Biochemist: The target is an HTH LysR-type domain-containing protein: MIEIHKLNAFVAVVEESNISKAANRLYMQQPPLTRLIKSLEQELGTVLFKRLPRGVEVTEAGRVLYQEAVSILAHAQAIPKRVQNIAQGLEGQLHIGFTHSVGLHPFLPTLLHQFREQFPAVTIQLEEESSRDLIDAVFNEKLDLIFCVSPRHFVPSCRVYMCWMNH

The starting binder is a nanobody: EVQLVESGGGLVQAGESLRLSCAASGSNFGFNIMGWYRQPPGKQREGVAAIFLDDYEIYAESVKGRFAISKANAKNTVYLQMNSLRPEDTAVYYCKVLRGRDSYWGQGTQVTVSS

Folding the sequences together gives this model.
Amino acid sequence: MIEIHKLNAFVAVVEESNISKAANRLYMQQPPLTRLIKSLEQELGTVLFKRLPRGVEVTEAGRVLYQEAVSILAHAQAIPKRVQNIAQGLEGQLHIGFTHSVGLHPFLPTLLHQFREQFPAVTIQLEEESSRDLIDAVFNEKLDLIFCVSPRHFVPSCRVYMCWMNH
Amino acid sequence: EVQLVESGGGLVQAGESLRLSCAASGSNFGFNIMGWYRQPPGKQREGVAAIFLDDYEIYAESVKGRFAISKANAKNTVYLQMNSLRPEDTAVYYCKVLRGRDSYWGQGTQVTVSS
Repeated sequence: MIEIHKLNAFVAVVEESNISKAANRLYMQQPPLTRLIKSLEQELGTVLFKRLPRGVEVTEAGRVLYQEAVSILAHAQAIPKRVQNIAQGLEGQLHIGFTHSVGLHPFLPTLLHQFREQFPAVTIQLEEESSRDLIDAVFNEKLDLIFCVSPRHFVPSCRVYMCWMNH
Repeated sequence: EVQLVESGGGLVQAGESLRLSCAASGSNFGFNIMGWYRQPPGKQREGVAAIFLDDYEIYAESVKGRFAISKANAKNTVYLQMNSLRPEDTAVYYCKVLRGRDSYWGQGTQVTVSS
């Protein structure tokens, strides 16, 4: 089984072409680094470096591994950001509900356009429902956000509200 | 731009403990390696401990069994618990983090261990 820290060690040795410089880059002494590389070679069943008088040279098998390792490490490094973006609502799917009356007004298309400019990685799902069903859907976490009109008065103010954002 | 904020240094007696912390800000997180170097008075900077993304830990031989490194990925923070401190542990301790080929250094925090 190939472990991420062994790939880090391997990449450092390739890039420095020198075990001592790679060990320093990795906060370690040379003997522990040599052991990590040897363990990786055993797991893969091949040598990854040729010894030289003044350093090391990657083998052809090592060159292939280097290309793969750089990709794997870049993806692994990106995981915390991607997960945090989804948890914070910066990526993923946003379910928006609205009343029929809000759907007749150009306000919602304008707002969604502005939102998509700020959060291009978020997919928006739209659903038209009654005010009661929208409120229930937010409480049940079926919708993330609702837009509804305030009740009428003697001098009615008809407003579109962003009534609720689910965490 | 990545900023590293170190804390927890100070003056202590031999045998006591300190806990250093280093919080990274201004980044989306995702450091492959986080760790600590130290520079003793009049000596070269040397590696102390590091932790990899997969929680693999490295220690300098001189601190094994006494120091423990840990991290809180959600806070993008690395910690160094330093137990059984000795006068030879006196140094400026620097936080360092690696992202790809890029490295970022803290400004350092002084740890002084008196006998």

Where do they meet?

Structural biologist: On a mostly helical surface. Binder Ile33, Tyr37, Ala50, Lys96 and Leu98 gather around Tyr27 in a target loop. CDR2 covers target His5 and Met28, CDR1 reaches Gln77 and Lys81, and CDR3 pairs with Glu15. Numbering is sequential along each chain, without an antibody scheme. Every structure and binding outcome here is computed, not measured.

Biochemist: Call the best design at each stage the parent. What do the binder mutations Asp54Gln and Lys96Met do to the interaction?

Structural biologist: They are predicted to loosen it. In the parent, Asp54 hydrogen-bonds to the backbone of target Ile4 and His5 and to the His5 side chain, while binder Lys96 lies against target Tyr27. A short carboxylate suits the start of a helix, and glutamine may fit less well. The mutant has no reliable pose, though, and either mutation could be responsible.

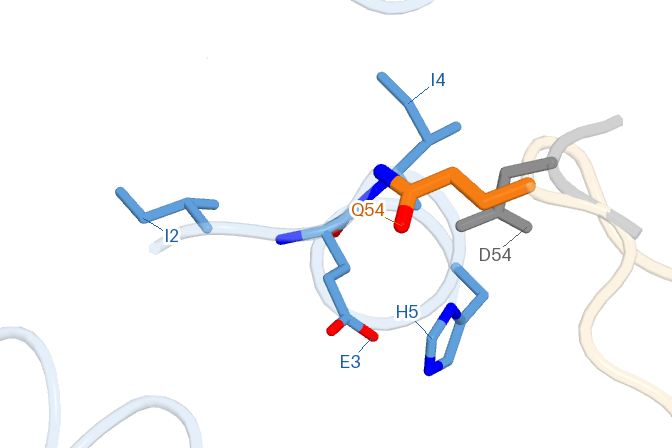
Asp54Gln overlaid on the parent's pose, with the old side chain gray, the new one orange and target residues, including Ile4 and His5, blue. Only one of the repeated predictions is pictured each time, with dashes for its possible hydrogen bonds; the text follows the consensus of the predictions, so the two can differ.

Biochemist: Is binding preserved, improved or reduced by Phe29Trp with Tyr56Asp?

Structural biologist: Reduced, in the prediction. Binder Phe29 only grazes target Gln77, whereas Tyr56 rests on target His5 and Leu36. The new contacts are uncertain, but aspartate probably cannot replace that aromatic packing.

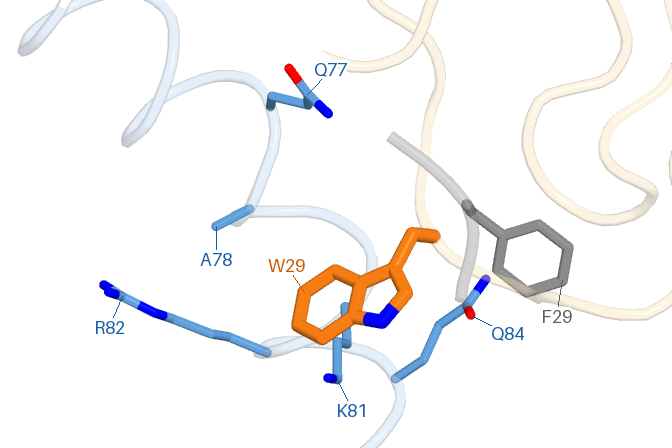
Phe29Trp on the parent's pose, near target Gln77 and Lys81.

Biochemist: Briefly, what is the expected effect of Asn28Ser with Leu53Phe?

Structural biologist: It is expected to diminish binding. Binder Asn28 touches target Lys81, and Leu53 sits against target Ala76. Serine may be too short, or phenylalanine too bulky against the helix; without a dependable pose, I cannot say which.

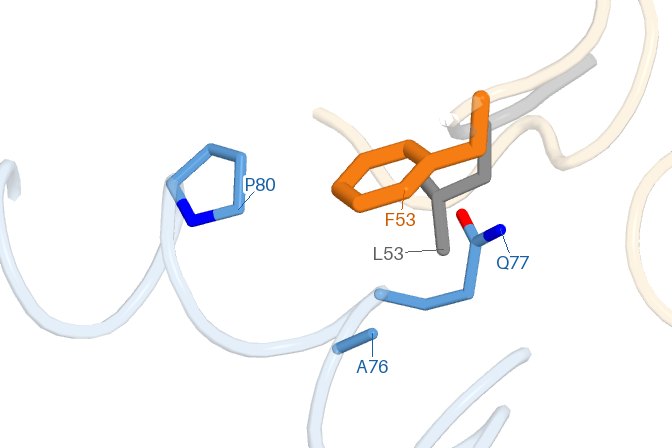
Leu53Phe beside target Ala76, Gln77 and Pro80.

Biochemist: Should I expect Gly35Phe with Gly100Glu to boost binding?

Structural biologist: No, expect a decline. Binder Gly35 brushes target Tyr27, and Gly100 brushes target Arg25 and Gln77. Larger side chains could crowd the site or restrict the backbone, but the mutant cannot be placed with confidence.

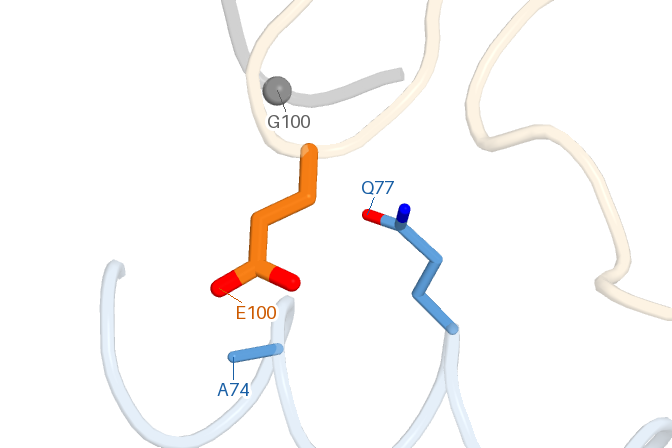
Gly100Glu on the parent's pose, near target Ala74 and Gln77.

Biochemist: Does the mutant with Asn28Asp and Ile58Tyr bind less well than the parent?

Structural biologist: No, it is predicted to bind far better, and it becomes the parent. Asp28 in CDR1 keeps the contact with target Lys81 and adds a salt bridge. In CDR2, Ile58 reaches only target Met28, whereas Tyr58 spreads across Tyr27, Met28 and Pro32 and hydrogen-bonds to the Gln29 backbone. A broad ring with a polar tip seems well suited to that loop.

Elsewhere, binder Ile33 gains contact with target Asn8, while binder Tyr37 and Lys96 gain hydrogen bonds to the backbone of target Tyr27 and Arg25, respectively. Both mutations may contribute.

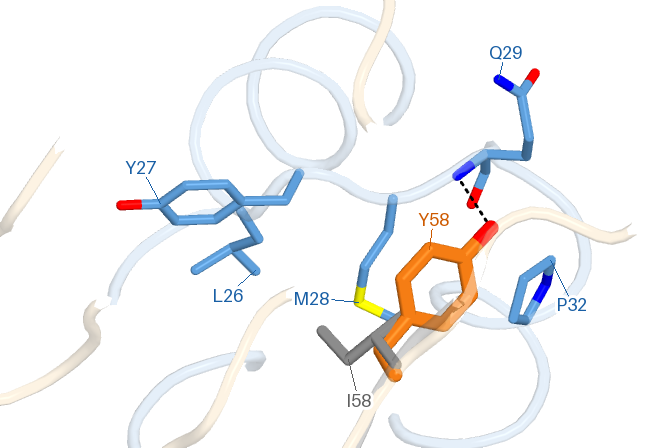
Ile58Tyr beside target Tyr27, Met28, Gln29 and Pro32.

Biochemist: Would Tyr58Ile with Arg99Gln bind better or worse than this parent?

Structural biologist: Far worse, as modelled. Ile58 retains only the contact with target Met28. The binder also loses the Asp28 salt bridge, the Ile33 contact with target Asn8 and the Tyr37 bond to target Tyr27. Binder residue 99 merely skims target Gln77 before and after, so losing the tyrosine is the likelier cause.

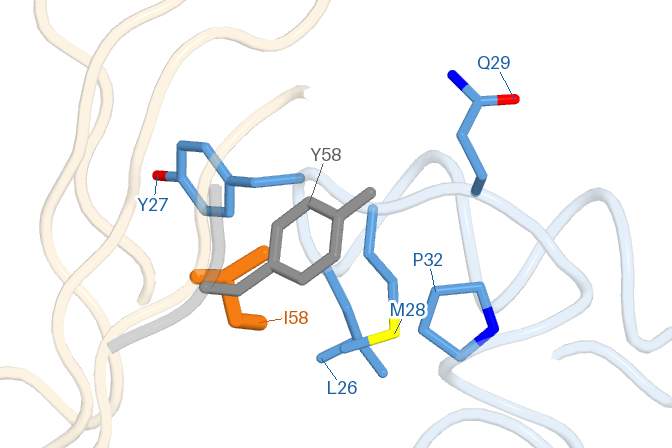
Tyr58Ile beside target Tyr27, Met28, Gln29 and Pro32.

Biochemist: What do Asn32Asp and Leu53Met do to the interaction?

Structural biologist: They tighten it in the prediction, and both are carried forward. Binder Asp32 keeps the hydrogen bond to target Gln77 and now also packs against it. Met53 sits on target Ala76 as leucine does, perhaps adapting more easily because it is unbranched. Binder Ile33 loses its contact with target Asn8, so these modest shifts only partly explain the gain.

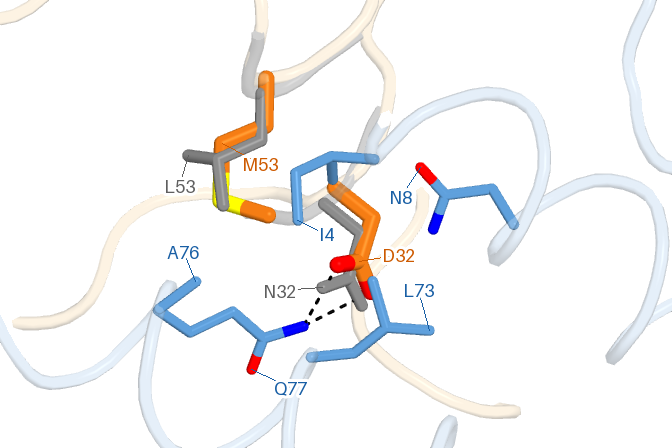
Leu53Met and Asn32Asp near target Asn8, Ala76 and Gln77.

Biochemist: Do Asp54Gln and Tyr58Glu preserve, improve or reduce binding?

Structural biologist: Predicted binding is greatly reduced, and no trustworthy pose emerges. The mutations replace both the aspartate bonded to target Ile4 and His5 and the ring covering target Tyr27, Met28 and Pro32. A charged glutamate is probably a poor match for that largely nonpolar patch.

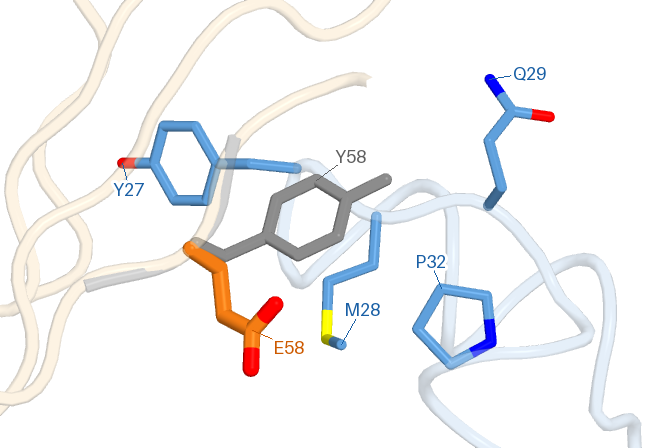
Tyr58Glu on the parent's pose, near target Tyr27, Met28 and Pro32.

Biochemist: What effect is expected from Met53Phe with Tyr58Arg?

Structural biologist: Binding is expected to fall sharply. Arginine has length, but probably cannot reproduce the fit of tyrosine against target Met28 and Pro32. Phenylalanine at binder position 53, facing target Ala76, again appears in a weaker mutant, though never alone. Where either new side chain settles is unclear.

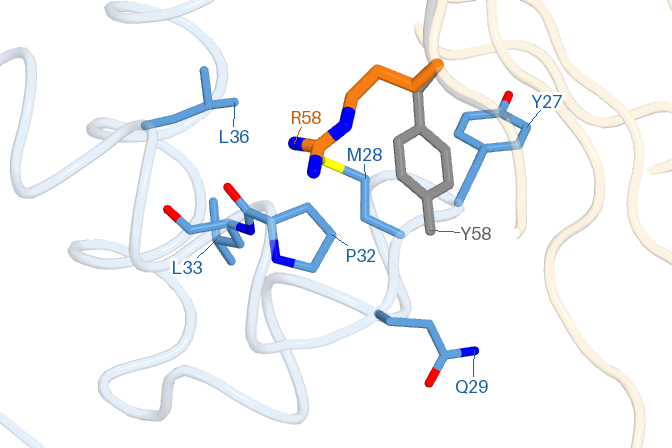
Tyr58Arg on the parent's pose, near target Met28, Pro32 and Leu36.

Biochemist: Is a boost likely from Asp32Asn with Tyr58Ile?

Structural biologist: No, expect a steep decline. Binder Asn32 keeps its contacts with target Gln77 and adds a hydrogen bond to target Asn8, while binder Phe52 picks up target Leu26. But Ile58 again reaches only target Met28, and binder Tyr37 again loses its bond to the target Tyr27 backbone. That suggests Tyr58 also helps seat its neighbours.

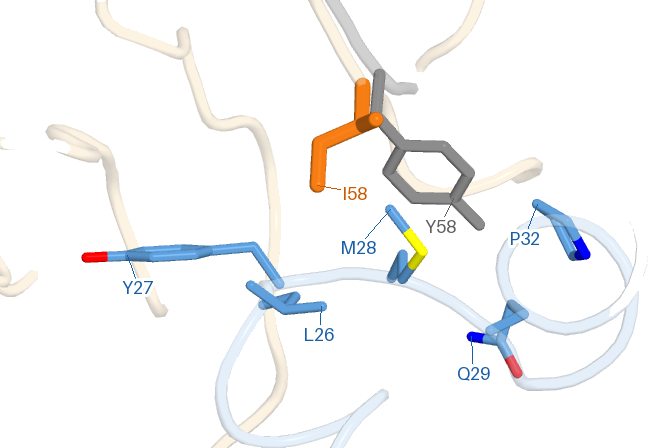
Tyr58Ile with target Leu26 through Gln29 and Pro32.

Biochemist: Does Gly35Gln with Phe52Ile bind less well than the parent?

Structural biologist: Yes, far less well by prediction. In the parent, Phe52 lies against target His5 and Asn8, and Gly35 is just within reach of target Tyr27. Isoleucine lacks the flat aromatic face, and glutamine may crowd the target tyrosine. Both are inferences, since the mutant's placement is unreliable.

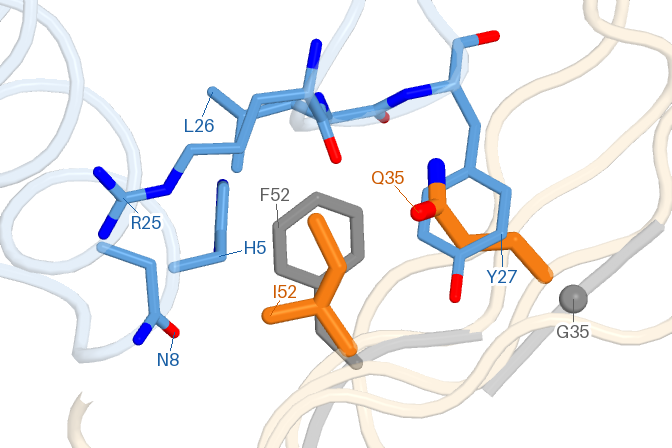
Phe52Ile and Gly35Gln on the parent's pose, near target His5, Asn8 and Tyr27.

Biochemist: Would Tyr56Arg with Tyr58His be better or worse?

Structural biologist: Its computed binding is much worse. Binder Tyr56 contacts target His5 and Leu36, and Tyr58 spans the patch around target Met28. Histidine is aromatic but shorter, so it may miss the target Gln29 backbone, while arginine trades a ring for a charge. There is no convincing pose to separate these effects.

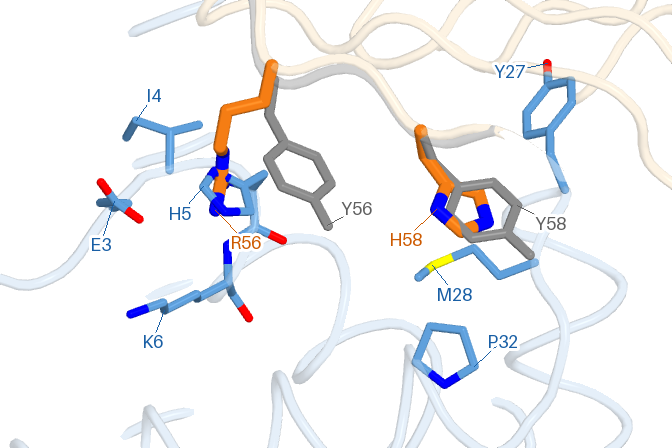
Tyr58His and Tyr56Arg on the parent's pose, near target His5, Met28 and Pro32.

Biochemist: How do Phe29Arg and Ser103Glu affect the interaction?

Structural biologist: They are predicted to tighten it, making this mutant the parent. Phe29 in CDR1 leans on target Lys81, whereas Arg29 lightly touches target Glu141. Ser103 in CDR3 has no steady partner, and Glu103 just reaches target Arg25. Each new charge lies near an opposite one, which may help, but contacts this faint do not establish the cause.

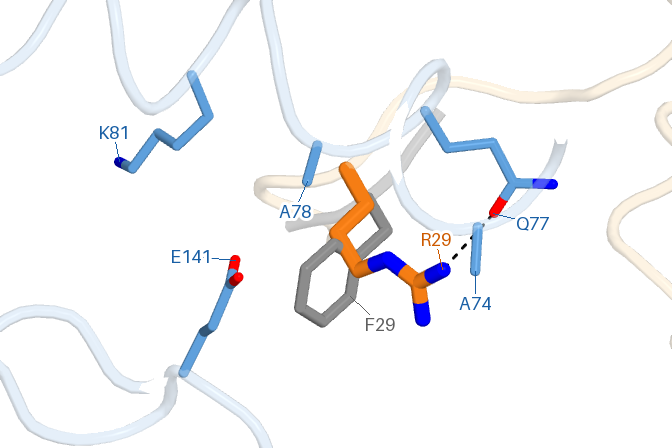
Phe29Arg near target Gln77, Lys81 and Glu141.

Biochemist: Is binding preserved, improved or reduced after Ala50Leu and Tyr58Met?

Structural biologist: Strongly reduced, the model predicts, with no well-defined pose. Binder Ala50 fits against target Tyr27, where leucine may lack room. Met58 is hydrophobic, but has neither the ring nor the hydroxyl that tyrosine offers the target loop.

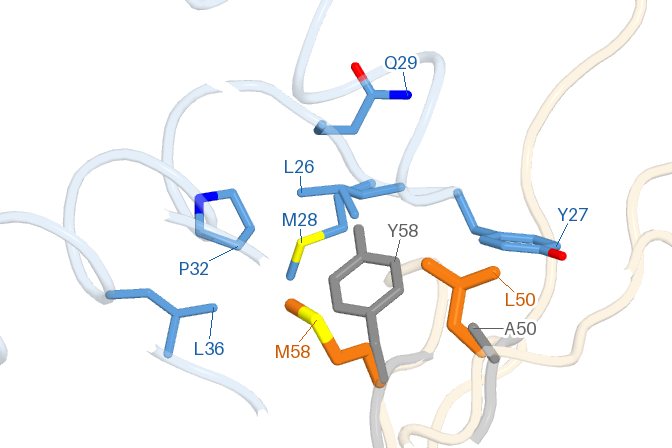
Tyr58Met and Ala50Leu on the parent's pose, near target Tyr27, Met28 and Pro32.

Biochemist: And the expected effect of Arg29Ser with Tyr58Leu?

Structural biologist: Expect greatly diminished binding. Binder residue 29 exchanges a faint contact with target Glu141 for one with Gln77. Leu58 keeps target Met28 but gives up Tyr27, Pro32 and the Gln29 hydrogen bond, probably the larger loss. Binder Leu98 gains contact with target Tyr27, apparently too little to compensate.

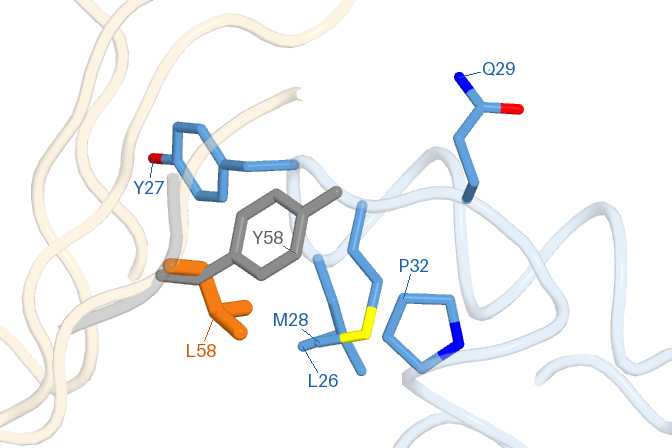
Tyr58Leu beside target Tyr27, Met28, Gln29 and Pro32.

Biochemist: Which design is best overall?

Structural biologist: The one carrying Asn28Asp, Phe29Arg, Asn32Asp, Leu53Met, Ile58Tyr and Ser103Glu. Its interface is confidently modelled, and it is predicted to bind far better than the start: EVQLVESGGGLVQAGESLRLSCAASGSDRGFDIMGWYRQPPGKQREGVAAIFMDDYEYYAESVKGRFAISKANAKNTVYLQMNSLRPEDTAVYYCKVLRGRDEYWGQGTQVTVSS

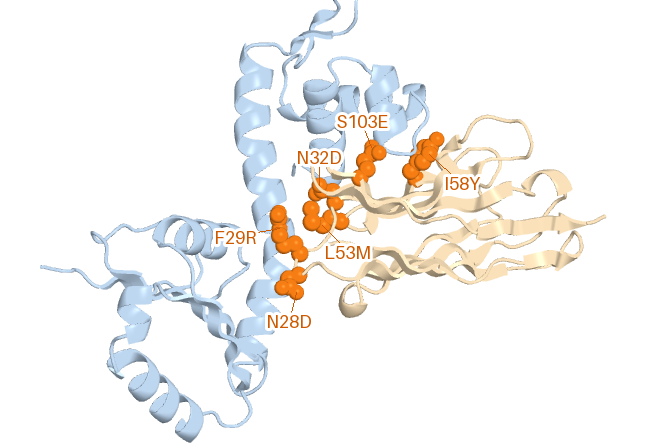
The final complex, with the target pale blue, the binder pale orange and side chains that differ from the start as orange spheres.

Biochemist: So what does this target want from a binder?

Structural biologist: The predictions most consistently favor tyrosine at binder position 58, covering target Tyr27, Met28 and Pro32 and bonding to the Gln29 backbone. Around target Tyr27, they favor small residues at binder positions 35 and 50, alongside the hydrogen bonds from Tyr37 and Lys96. At target His5, they favor aromatic rings at binder positions 52 and 56 and a short aspartate at 54.

Along the target helix bearing Ala76, Gln77 and Lys81, the favored partners are Met53, Asp32 and Asp28, respectively. Binder Arg101 keeps its salt bridge to target Glu15, and complementary charges at binder positions 29 and 103 may help at the rim.

The predictions disfavor aliphatic, charged or smaller aromatic replacements for Tyr58, added bulk at binder positions 35 and 50, phenylalanine at 53 and glutamine at 54. All the mutations come in pairs, so each single-position preference remains an inference.